Designing a minibinder for staphylococcal antigen B

The target is immunodominant staphylococcal antigen B, a protein from the Staphylococcaceae. Its site combines a set of strands and their loops with the helical N-terminal region and the C-terminal tail.

Target sequence: MNMHKLVKVLASAGIAATVVTSAHVASGDDGMNTVEAAESKNSNYKYQGDTGYGDGNFLLNDALIKTLEEDGDLAFNGHAIEASETDYEKRAKKKSEFVEEHDQKFTLRGGTATKVVFPIQEETLSIDEVTEAYGDDYEVKKDKDDKYETYVYKLGDQKDEAEKNVIAFKVENDFVTQGTIGYSSSY

The binder has 65 residues and three helices, and starts as: NDAEEEAIRRVLPFFTYWELRELQDEVRDYLEEAEENGDGVDEEEYELAWMIYRLLREAMRRYRQ

The predicted pose of the binder on its target:
Amino acid sequence: MNMHKLVKVLASAGIAATVVTSAHVASGDDGMNTVEAAESKNSNYKYQGDTGYGDGNFLLNDALIKTLEEDGDLAFNGHAIEASETDYEKRAKKKSEFVEEHDQKFTLRGGTATKVVFPIQEETLSIDEVTEAYGDDYEVKKDKDDKYETYVYKLGDQKDEAEKNVIAFKVENDFVTQGTIGYSSSY
Amino acid sequence: NDAEEEAIRRVLPFFTYWELRELQDEVRDYLEEAEENGDGVDEEEYELAWMIYRLLREAMRRYRQ
Repeated sequence: MNMHKLVKVLASAGIAATVVTSAHVASGDDGMNTVEAAESKNSNYKYQGDTGYGDGNFLLNDALIKTLEEDGDLAFNGHAIEASETDYEKRAKKKSEFVEEHDQKFTLRGGTATKVVFPIQEETLSIDEVTEAYGDDYEVKKDKDDKYETYVYKLGDQKDEAEKNVIAFKVENDFVTQGTIGYSSSY
Repeated sequence: NDAEEEAIRRVLPFFTYWELRELQDEVRDYLEEAEENGDGVDEEEYELAWMIYRLLREAMRRYRQ
């Protein structure tokens, strides 16, 4: 289905578009960003609120990186993230749900996010900053039209690569435009 | 775009729950396929699909009250 056509159909089908101006979305979120990181035996990272609508600096946070490396508990806005290929495969036959919280896009399978996507504003987070924080042990996947590259990190001490946590950075002109935590079959 | 989003939000309350669910299933199928194909995805269309999915989900929640 073409989503542009669907939008036009929905917008034009409403005889009620002129009648109902009070169909409210009850949003209780105040939009404040909250980062709580606790150093513990098993690292944890829990984030509440917006991620700055493209300010990617939270992706360089040592507590986040350590949680991915140590396979600790990771959550964004109350959604637990299970970021390995194995985590994805356990849930691959479950119906997907697509949830947005603030500027974060979650793909849920059985109530657990196997993937979260963060938009990053152009020219704010460089790939050099990423490699400084995450190191040089990445794989690069190139777009078929050479428009961007995706830098993929598999983090952790697990012997099976499928059990390592995945974080990926979509890069255009040396700058990150999208961050992704979780496994994707496309990389 | 905010104008498209608001127009859609205004019309969805007139759909039955089952019509909304059927539309959401179609949008879910699109998003699942788009995530598998990565490189072949029109980014504007992909973002519209996320918006429509969210609005359908919001509309269905109101039917549960």

All structures here are computed rather than measured, as is every verdict on whether a mutation strengthens, weakens or maintains binding. Each mutant is built on and compared with the template, the best design so far. Mutations are always in the binder, and target residues are labelled as such.

1. Y30 rests against target M3, and W50 against target F98, V99, E100 and K105. What do Y30→F and W50→F do? Result: Computed binding goes down. Both phenylalanines keep the old partners, so the contacts alone don't explain the loss.

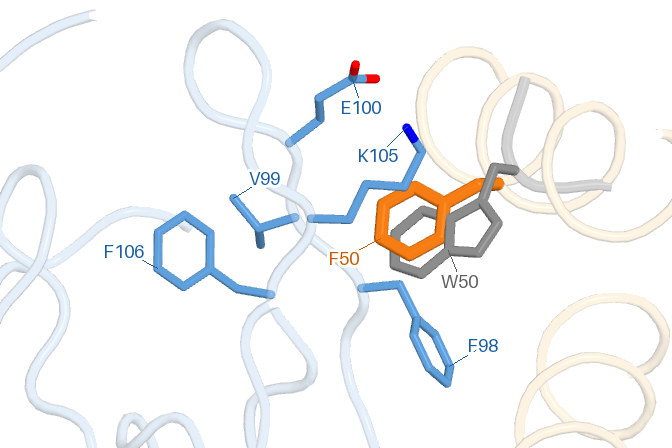
W50→F beside target F98, V99, E100 and K105, with the old side chain gray, the new one orange and target residues blue. Dashes in these pictures mark polar contacts in a single prediction; a bond that most other predictions lack is treated as absent in the text.

2. R10 has no stable partner, E45 touches target H4 and hydrogen-bonds to the target M3 backbone, and Y53 bonds to target E97 while lying against target F98. How do R10→V, E45→Y and Y53→K fare? Result: Predicted affinity is far lower. No reliable binding pose emerges, so the cause is uncertain.

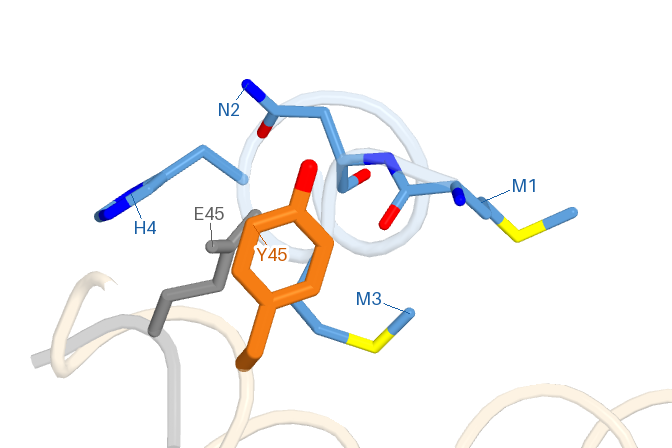
E45→Y laid onto the template's pose, near target M1, N2, M3 and H4.

3. What about Y30→F alone, removing a hydroxyl from helix 2 beside target M3? Result: It is predicted to be tolerated, and the template stays. The ring still meets target M3, so the hydroxyl seems dispensable. This points to W50→F as the likely cost in mutant 1.

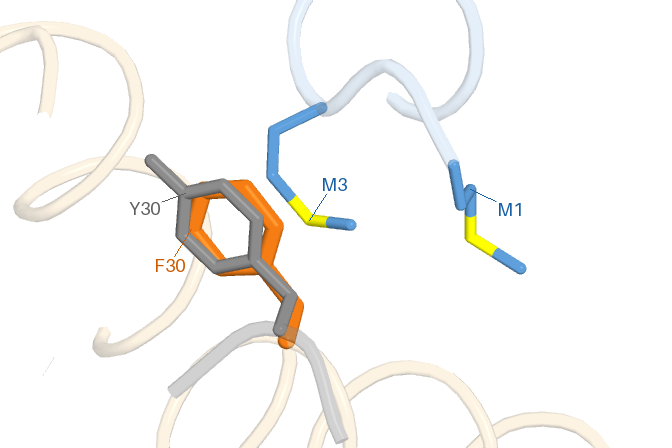
Y30→F beside target M1 and M3.

4. V11 in helix 1 contacts target L10 and G14, while E35 in helix 2 hydrogen-bonds to target T107. What follows from V11→H and E35→T? Result: Computed binding goes up, and this becomes the template. The binder shifts, H11 bonds to the target S12 backbone, and T35's backbone bonds to target K115. Neighboring E36 gains a salt bridge to target K115 and hydrogen bonds to the target's tail. These polar links may explain the gain, though neither mutation is isolated.

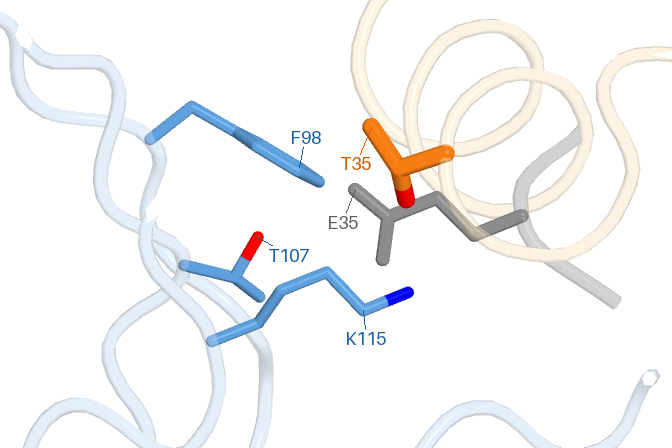
E35→T among target F98, T107 and K115.

5. In helix 3, E45 touches target M3, Y46 touches target K105, and Y53 engages target E97 and F98. What happens with E45→D, Y46→V and Y53→K? Result: The set is predicted to be severely damaging. There is no dependable pose to inspect, but removing two aromatic rings from the target's strands is a plausible cause.

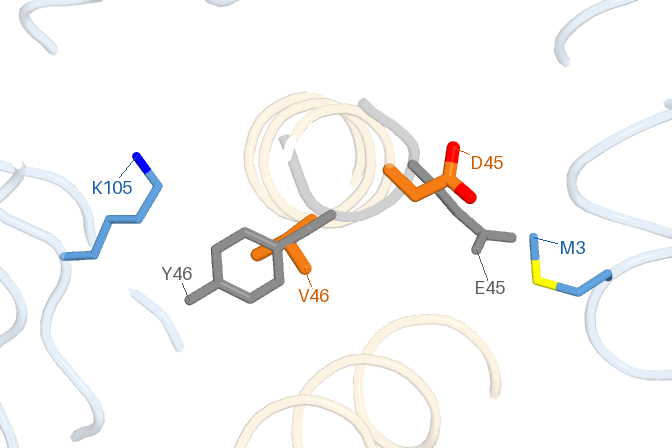
E45→D and Y46→V laid onto the template's pose, near target M3 and K105.

6. E4 meets target I15, H11 meets target S12 and A13, and R57 grazes target F98 and V99. How do E4→W, H11→S and R57→Q compare? Result: Predicted affinity is about the same, and the template stays. W4 lies against target V7, K8 and A11, while S11 and Q57 bond to the backbones of target L10 and F98, respectively. Histidine therefore seems replaceable at position 11.

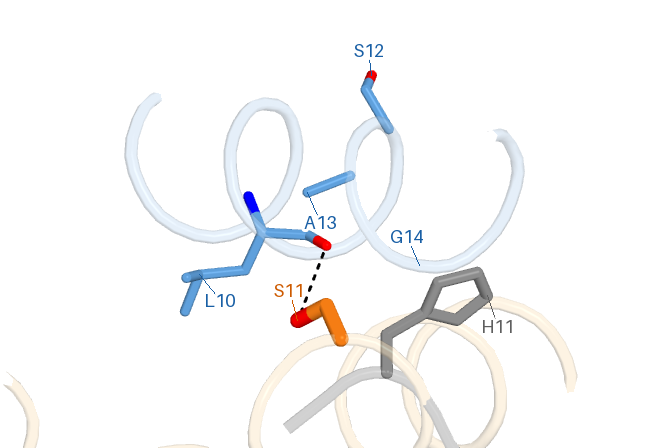
H11→S beside target L10, S12, A13 and G14.

7. E43 in helix 3 has no lasting target contact. What does removing its charge with E43→N do? Result: Computed binding holds roughly level, so the mutation is not kept. N43 also finds no partner, and a shift in pose trades contacts elsewhere.

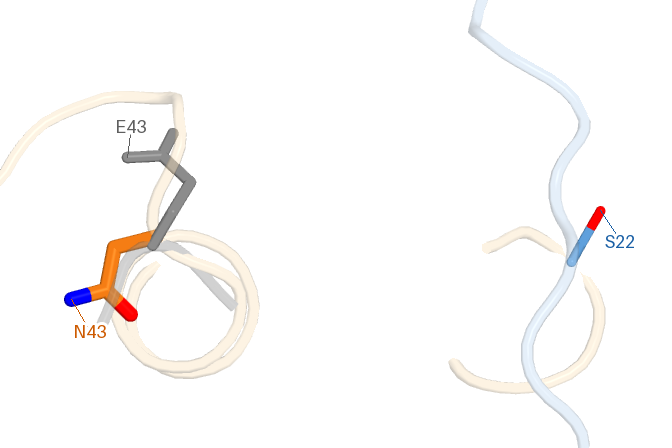
E43→N with target S22.

8. E4 touches target I15, E36 links target K115 and the tail, and E47 forms a salt bridge with target K105. What comes of E4→L, E36→M and E47→M? Result: Predicted affinity is lower. In a shifted pose, L4 meets target V19, M36 meets target Y88 and S185, and M47 meets target K105. Methionine can pack but cannot form either salt bridge, which may account for the drop.

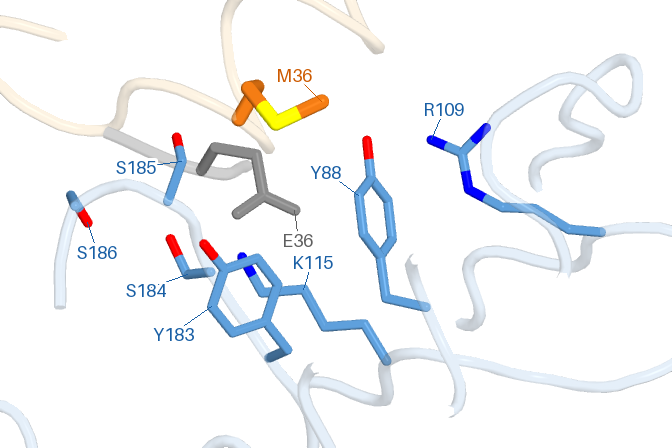
E36→M near target Y88, K115 and S184 to S186.

9. Y30 and E43 now lack steady partners, and T35 bonds to target K115 through its backbone. What do Y30→F, T35→N and E43→N do together? Result: They are predicted to be advantageous, and all enter the template. F30 only brushes the target, but N35 hydrogen-bonds to target T107, with backbone bonds to target K115 and S184. N43 now bonds to target K170 and T177. Since Y30→F and E43→N were each neutral alone, the gain probably involves N35 or the combination.

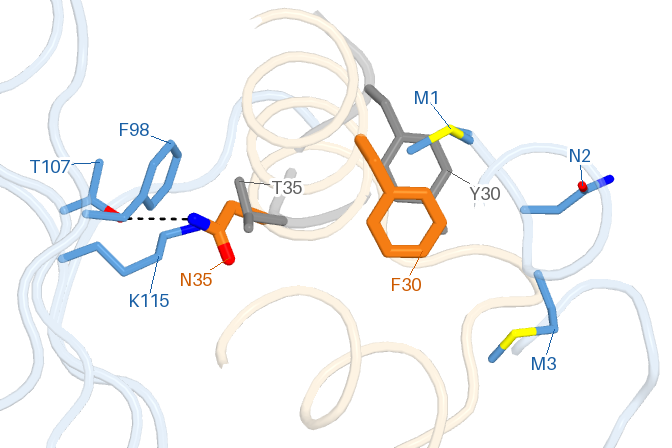
T35→N and Y30→F with target M1, M3, F98, T107 and K115.

10. E4 and F30 skim the target's N-terminal region, while E36 touches target Y88 and bonds to target S185 and S186. What about E4→V, F30→I and E36→A? Result: Computed binding hardly moves, and the template stays. A36 nearly lets go of the tail, but I30 settles against target M1, K5 and L6, and binder V41 reaches target Q178 as the pose shifts. The gains and losses may cancel.

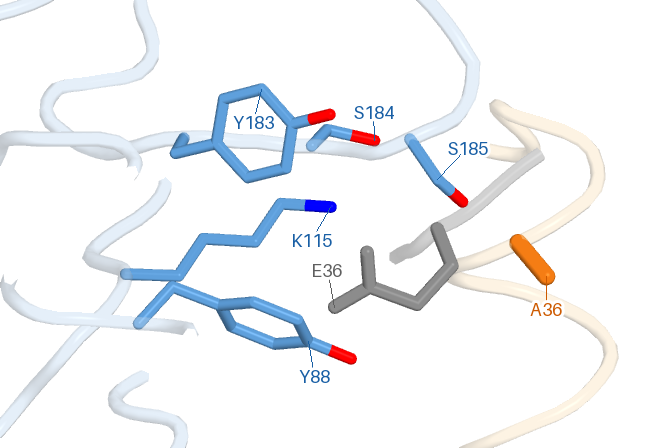
E36→A near target Y88, K115, S184 and S185.

11. E47 in helix 3 pairs with target K105. What does shortening it by one carbon, E47→D, do? Result: Predicted affinity is higher, and D47 joins the template. The salt bridge persists, so no new contact explains the gain. The shorter acid may hold the same pairing with less loss of flexibility.

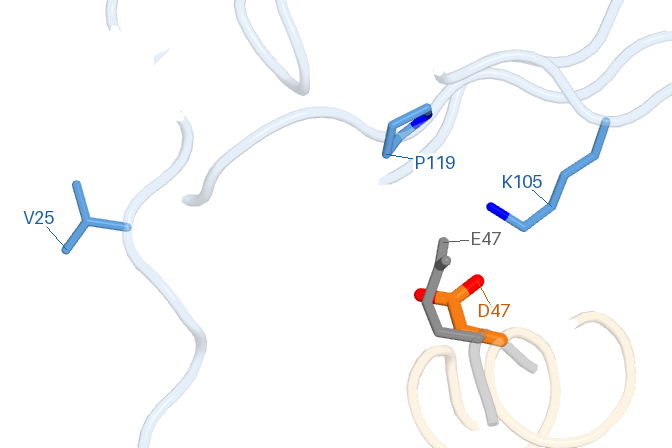
E47→D with target V25, K105 and P119.

12. In the loop after helix 2, G38's backbone bonds to target Y148, and D39 sits by target K144 and the like-charged target D143. W50 covers the patch around target F98. How do G38→P, D39→G and W50→F fare? Result: Computed binding goes up, and all three are carried forward. The pose shifts, with P38 against target S184 and Y187 and its backbone bonded to target K170. Binder N37 gains hydrogen bonds to target K141, D143 and S186, while F50 keeps the tryptophan's partners. Proline may stiffen the loop as glycine relieves repulsion, perhaps outweighing any cost of W50→F.

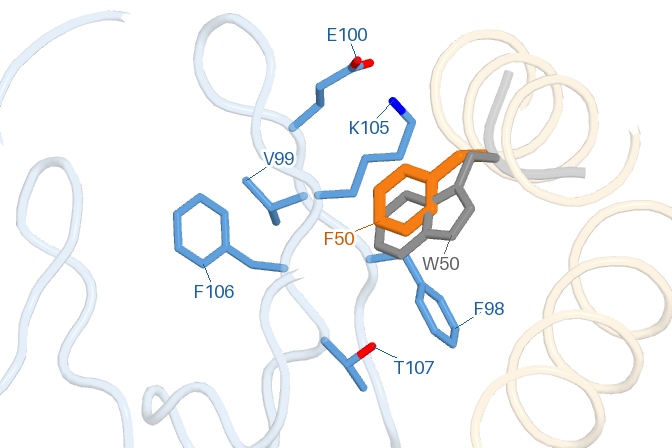
W50→F beside target F98 to E100 and K105 to T107.

13. R28 in helix 2 forms a salt bridge with target E97 and bonds to the target S96 backbone. E36's backbone pairs with the target's tail, and Y53 engages target E97 and F98. What follows from R28→L, E36→F and Y53→V? Result: Computed binding falls sharply. L28 still touches target F98, V53 scarcely reaches it, and F36 merely leans on target S185. Losing the polar links to target E97 and the tail probably contributes.

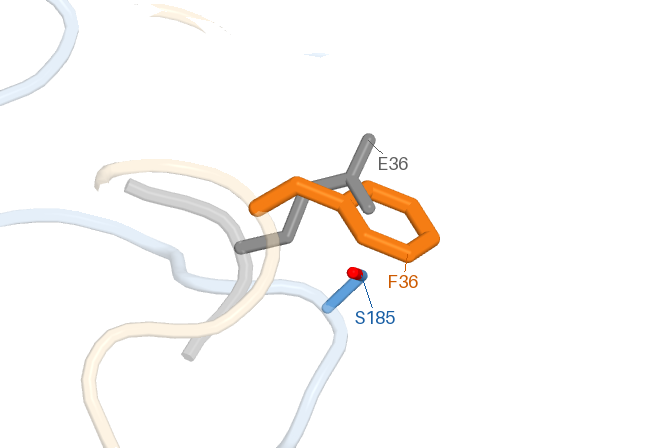
E36→F beside target S185.

14. N35 bonds to target T107, K115 and S184, and N43 to target K170, T177 and Q178. What if N35→E and N43→E restore the starting residues? Result: The pair is predicted to be highly damaging. Both glutamates keep several partners, and E43 even forms a salt bridge with target K170. However, the pose shifts, E32 loses its salt bridge to target R109, and E36 loses its backbone bonds to target S186. The longer, charged side chains may push their neighbors out of alignment.

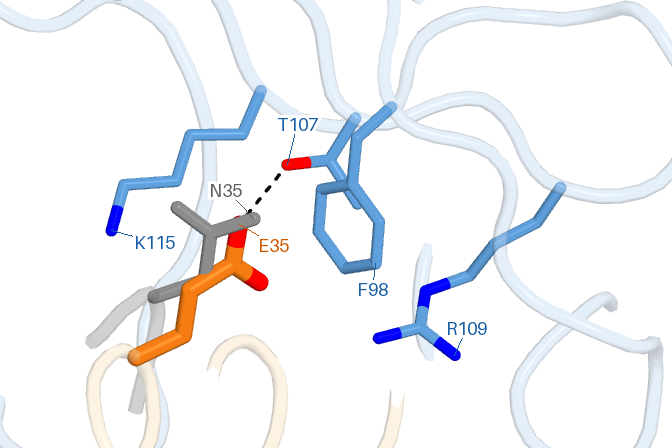
N35→E among target F98, T107, R109 and K115.

15. A7 grazes target I15 and I8 rests on it, while R28 engages target S96 and E97 close to the positive target K95. What do A7→F, I8→A and R28→E do? Result: Predicted affinity is lower. In a shifted pose, F7 meets target V9 and L10, and A8 makes little contact. E28 pairs with target K95 but gives up target S96 and E97, possibly a poor trade.

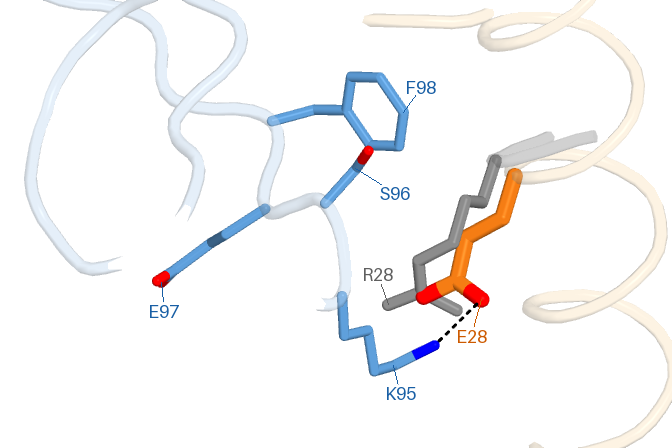
R28→E beside target K95, S96, E97 and F98.

16. In helix 2, E26 just reaches target K5 and L31 sits against target F98. How do E26→N and L31→Y compare? Result: Computed binding drops steeply. N26 has no stable partner. Y31 still meets target F98, but the binder moves and N43 loses its bond to target Q178. Tyrosine may be too bulky or polar for the leucine's place.

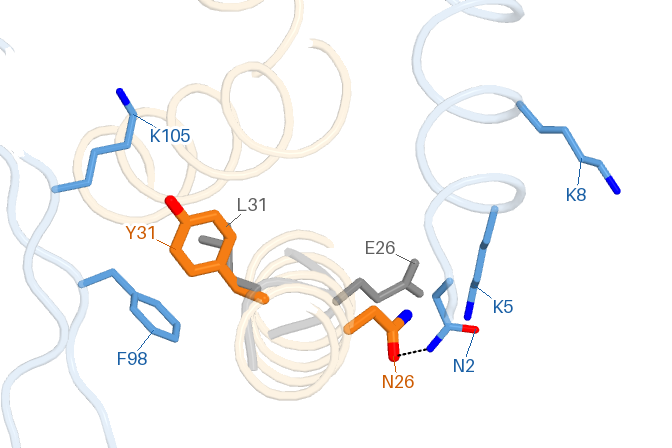
E26→N and L31→Y with target N2, K5, K8, F98 and K105.

17. E4 touches target V19, E32 bonds to target S96 and pairs with target R109, and E44 has no regular contact. What about E4→Q, E32→K and E44→Y? Result: The set is predicted to be damaging. Q4 bonds to the target V19 backbone, and Y44 stays unengaged. K32 still touches target S96 but loses the hydrogen bond and salt bridge, making charge reversal the likeliest cause.

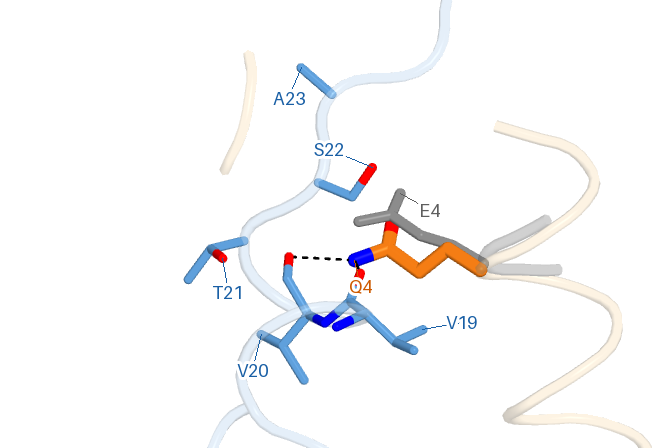
E4→Q beside target V19 to A23.

18. L31 lies against target F98, and N43 bonds to target K170, T177 and Q178. What happens with L31→R and N43→Q? Result: Predicted affinity is much lower, and the binder cannot be placed reliably. A charge at a hydrophobic contact, an overlong amide, or both could be responsible.

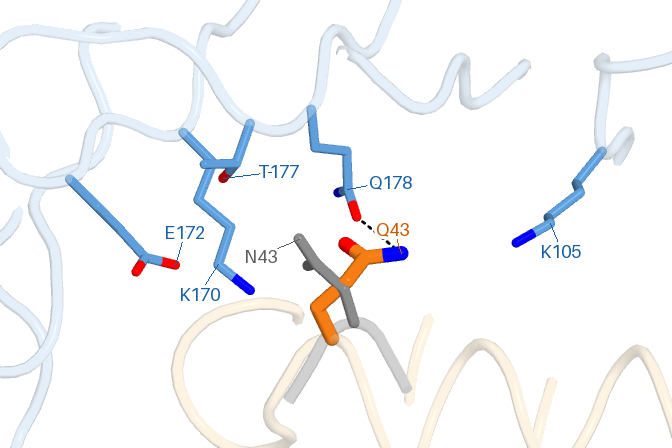
N43→Q near target K170, E172, T177 and Q178.

The best design overall is mutant 12, with far higher predicted affinity than the start and a confidently modelled interface. It carries V11→H, Y30→F, E35→N, G38→P, D39→G, E43→N, E47→D and W50→F.

Final sequence: NDAEEEAIRRHLPFFTYWELRELQDEVRDFLEEANENPGGVDNEEYDLAFMIYRLLREAMRRYRQ

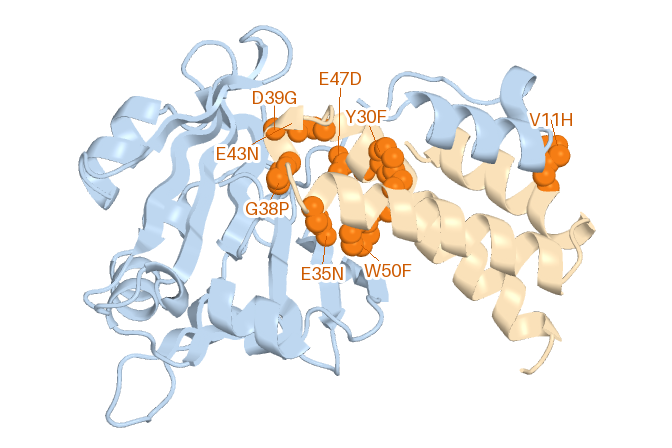
The final complex, with the target pale blue, the binder pale orange and side chains that differ from the start as orange spheres.

What does this target want from a binder? The predictions favor a hydrophobic cluster around target F98, made of a compact leucine at binder position 31 and aromatic rings at 50 and 53. Around it they favor matched charges: R28 for target E97, E32 for target R109, and a short acid at 47 for target K105. Only the benefit of D47 is isolated by a single mutation, so the other preferences are inferred from combinations.

They also favor short, neutral amides at 35 and 43, flanking a proline-glycine-containing loop that hydrogen-bonds to the target's tail and strands. Positions 4, 11 and 30 appear more forgiving. The changes to avoid are bulk or charge at 31, loss of the tyrosine at 53, charge reversal at 28 or 32, and glutamates at both 35 and 43.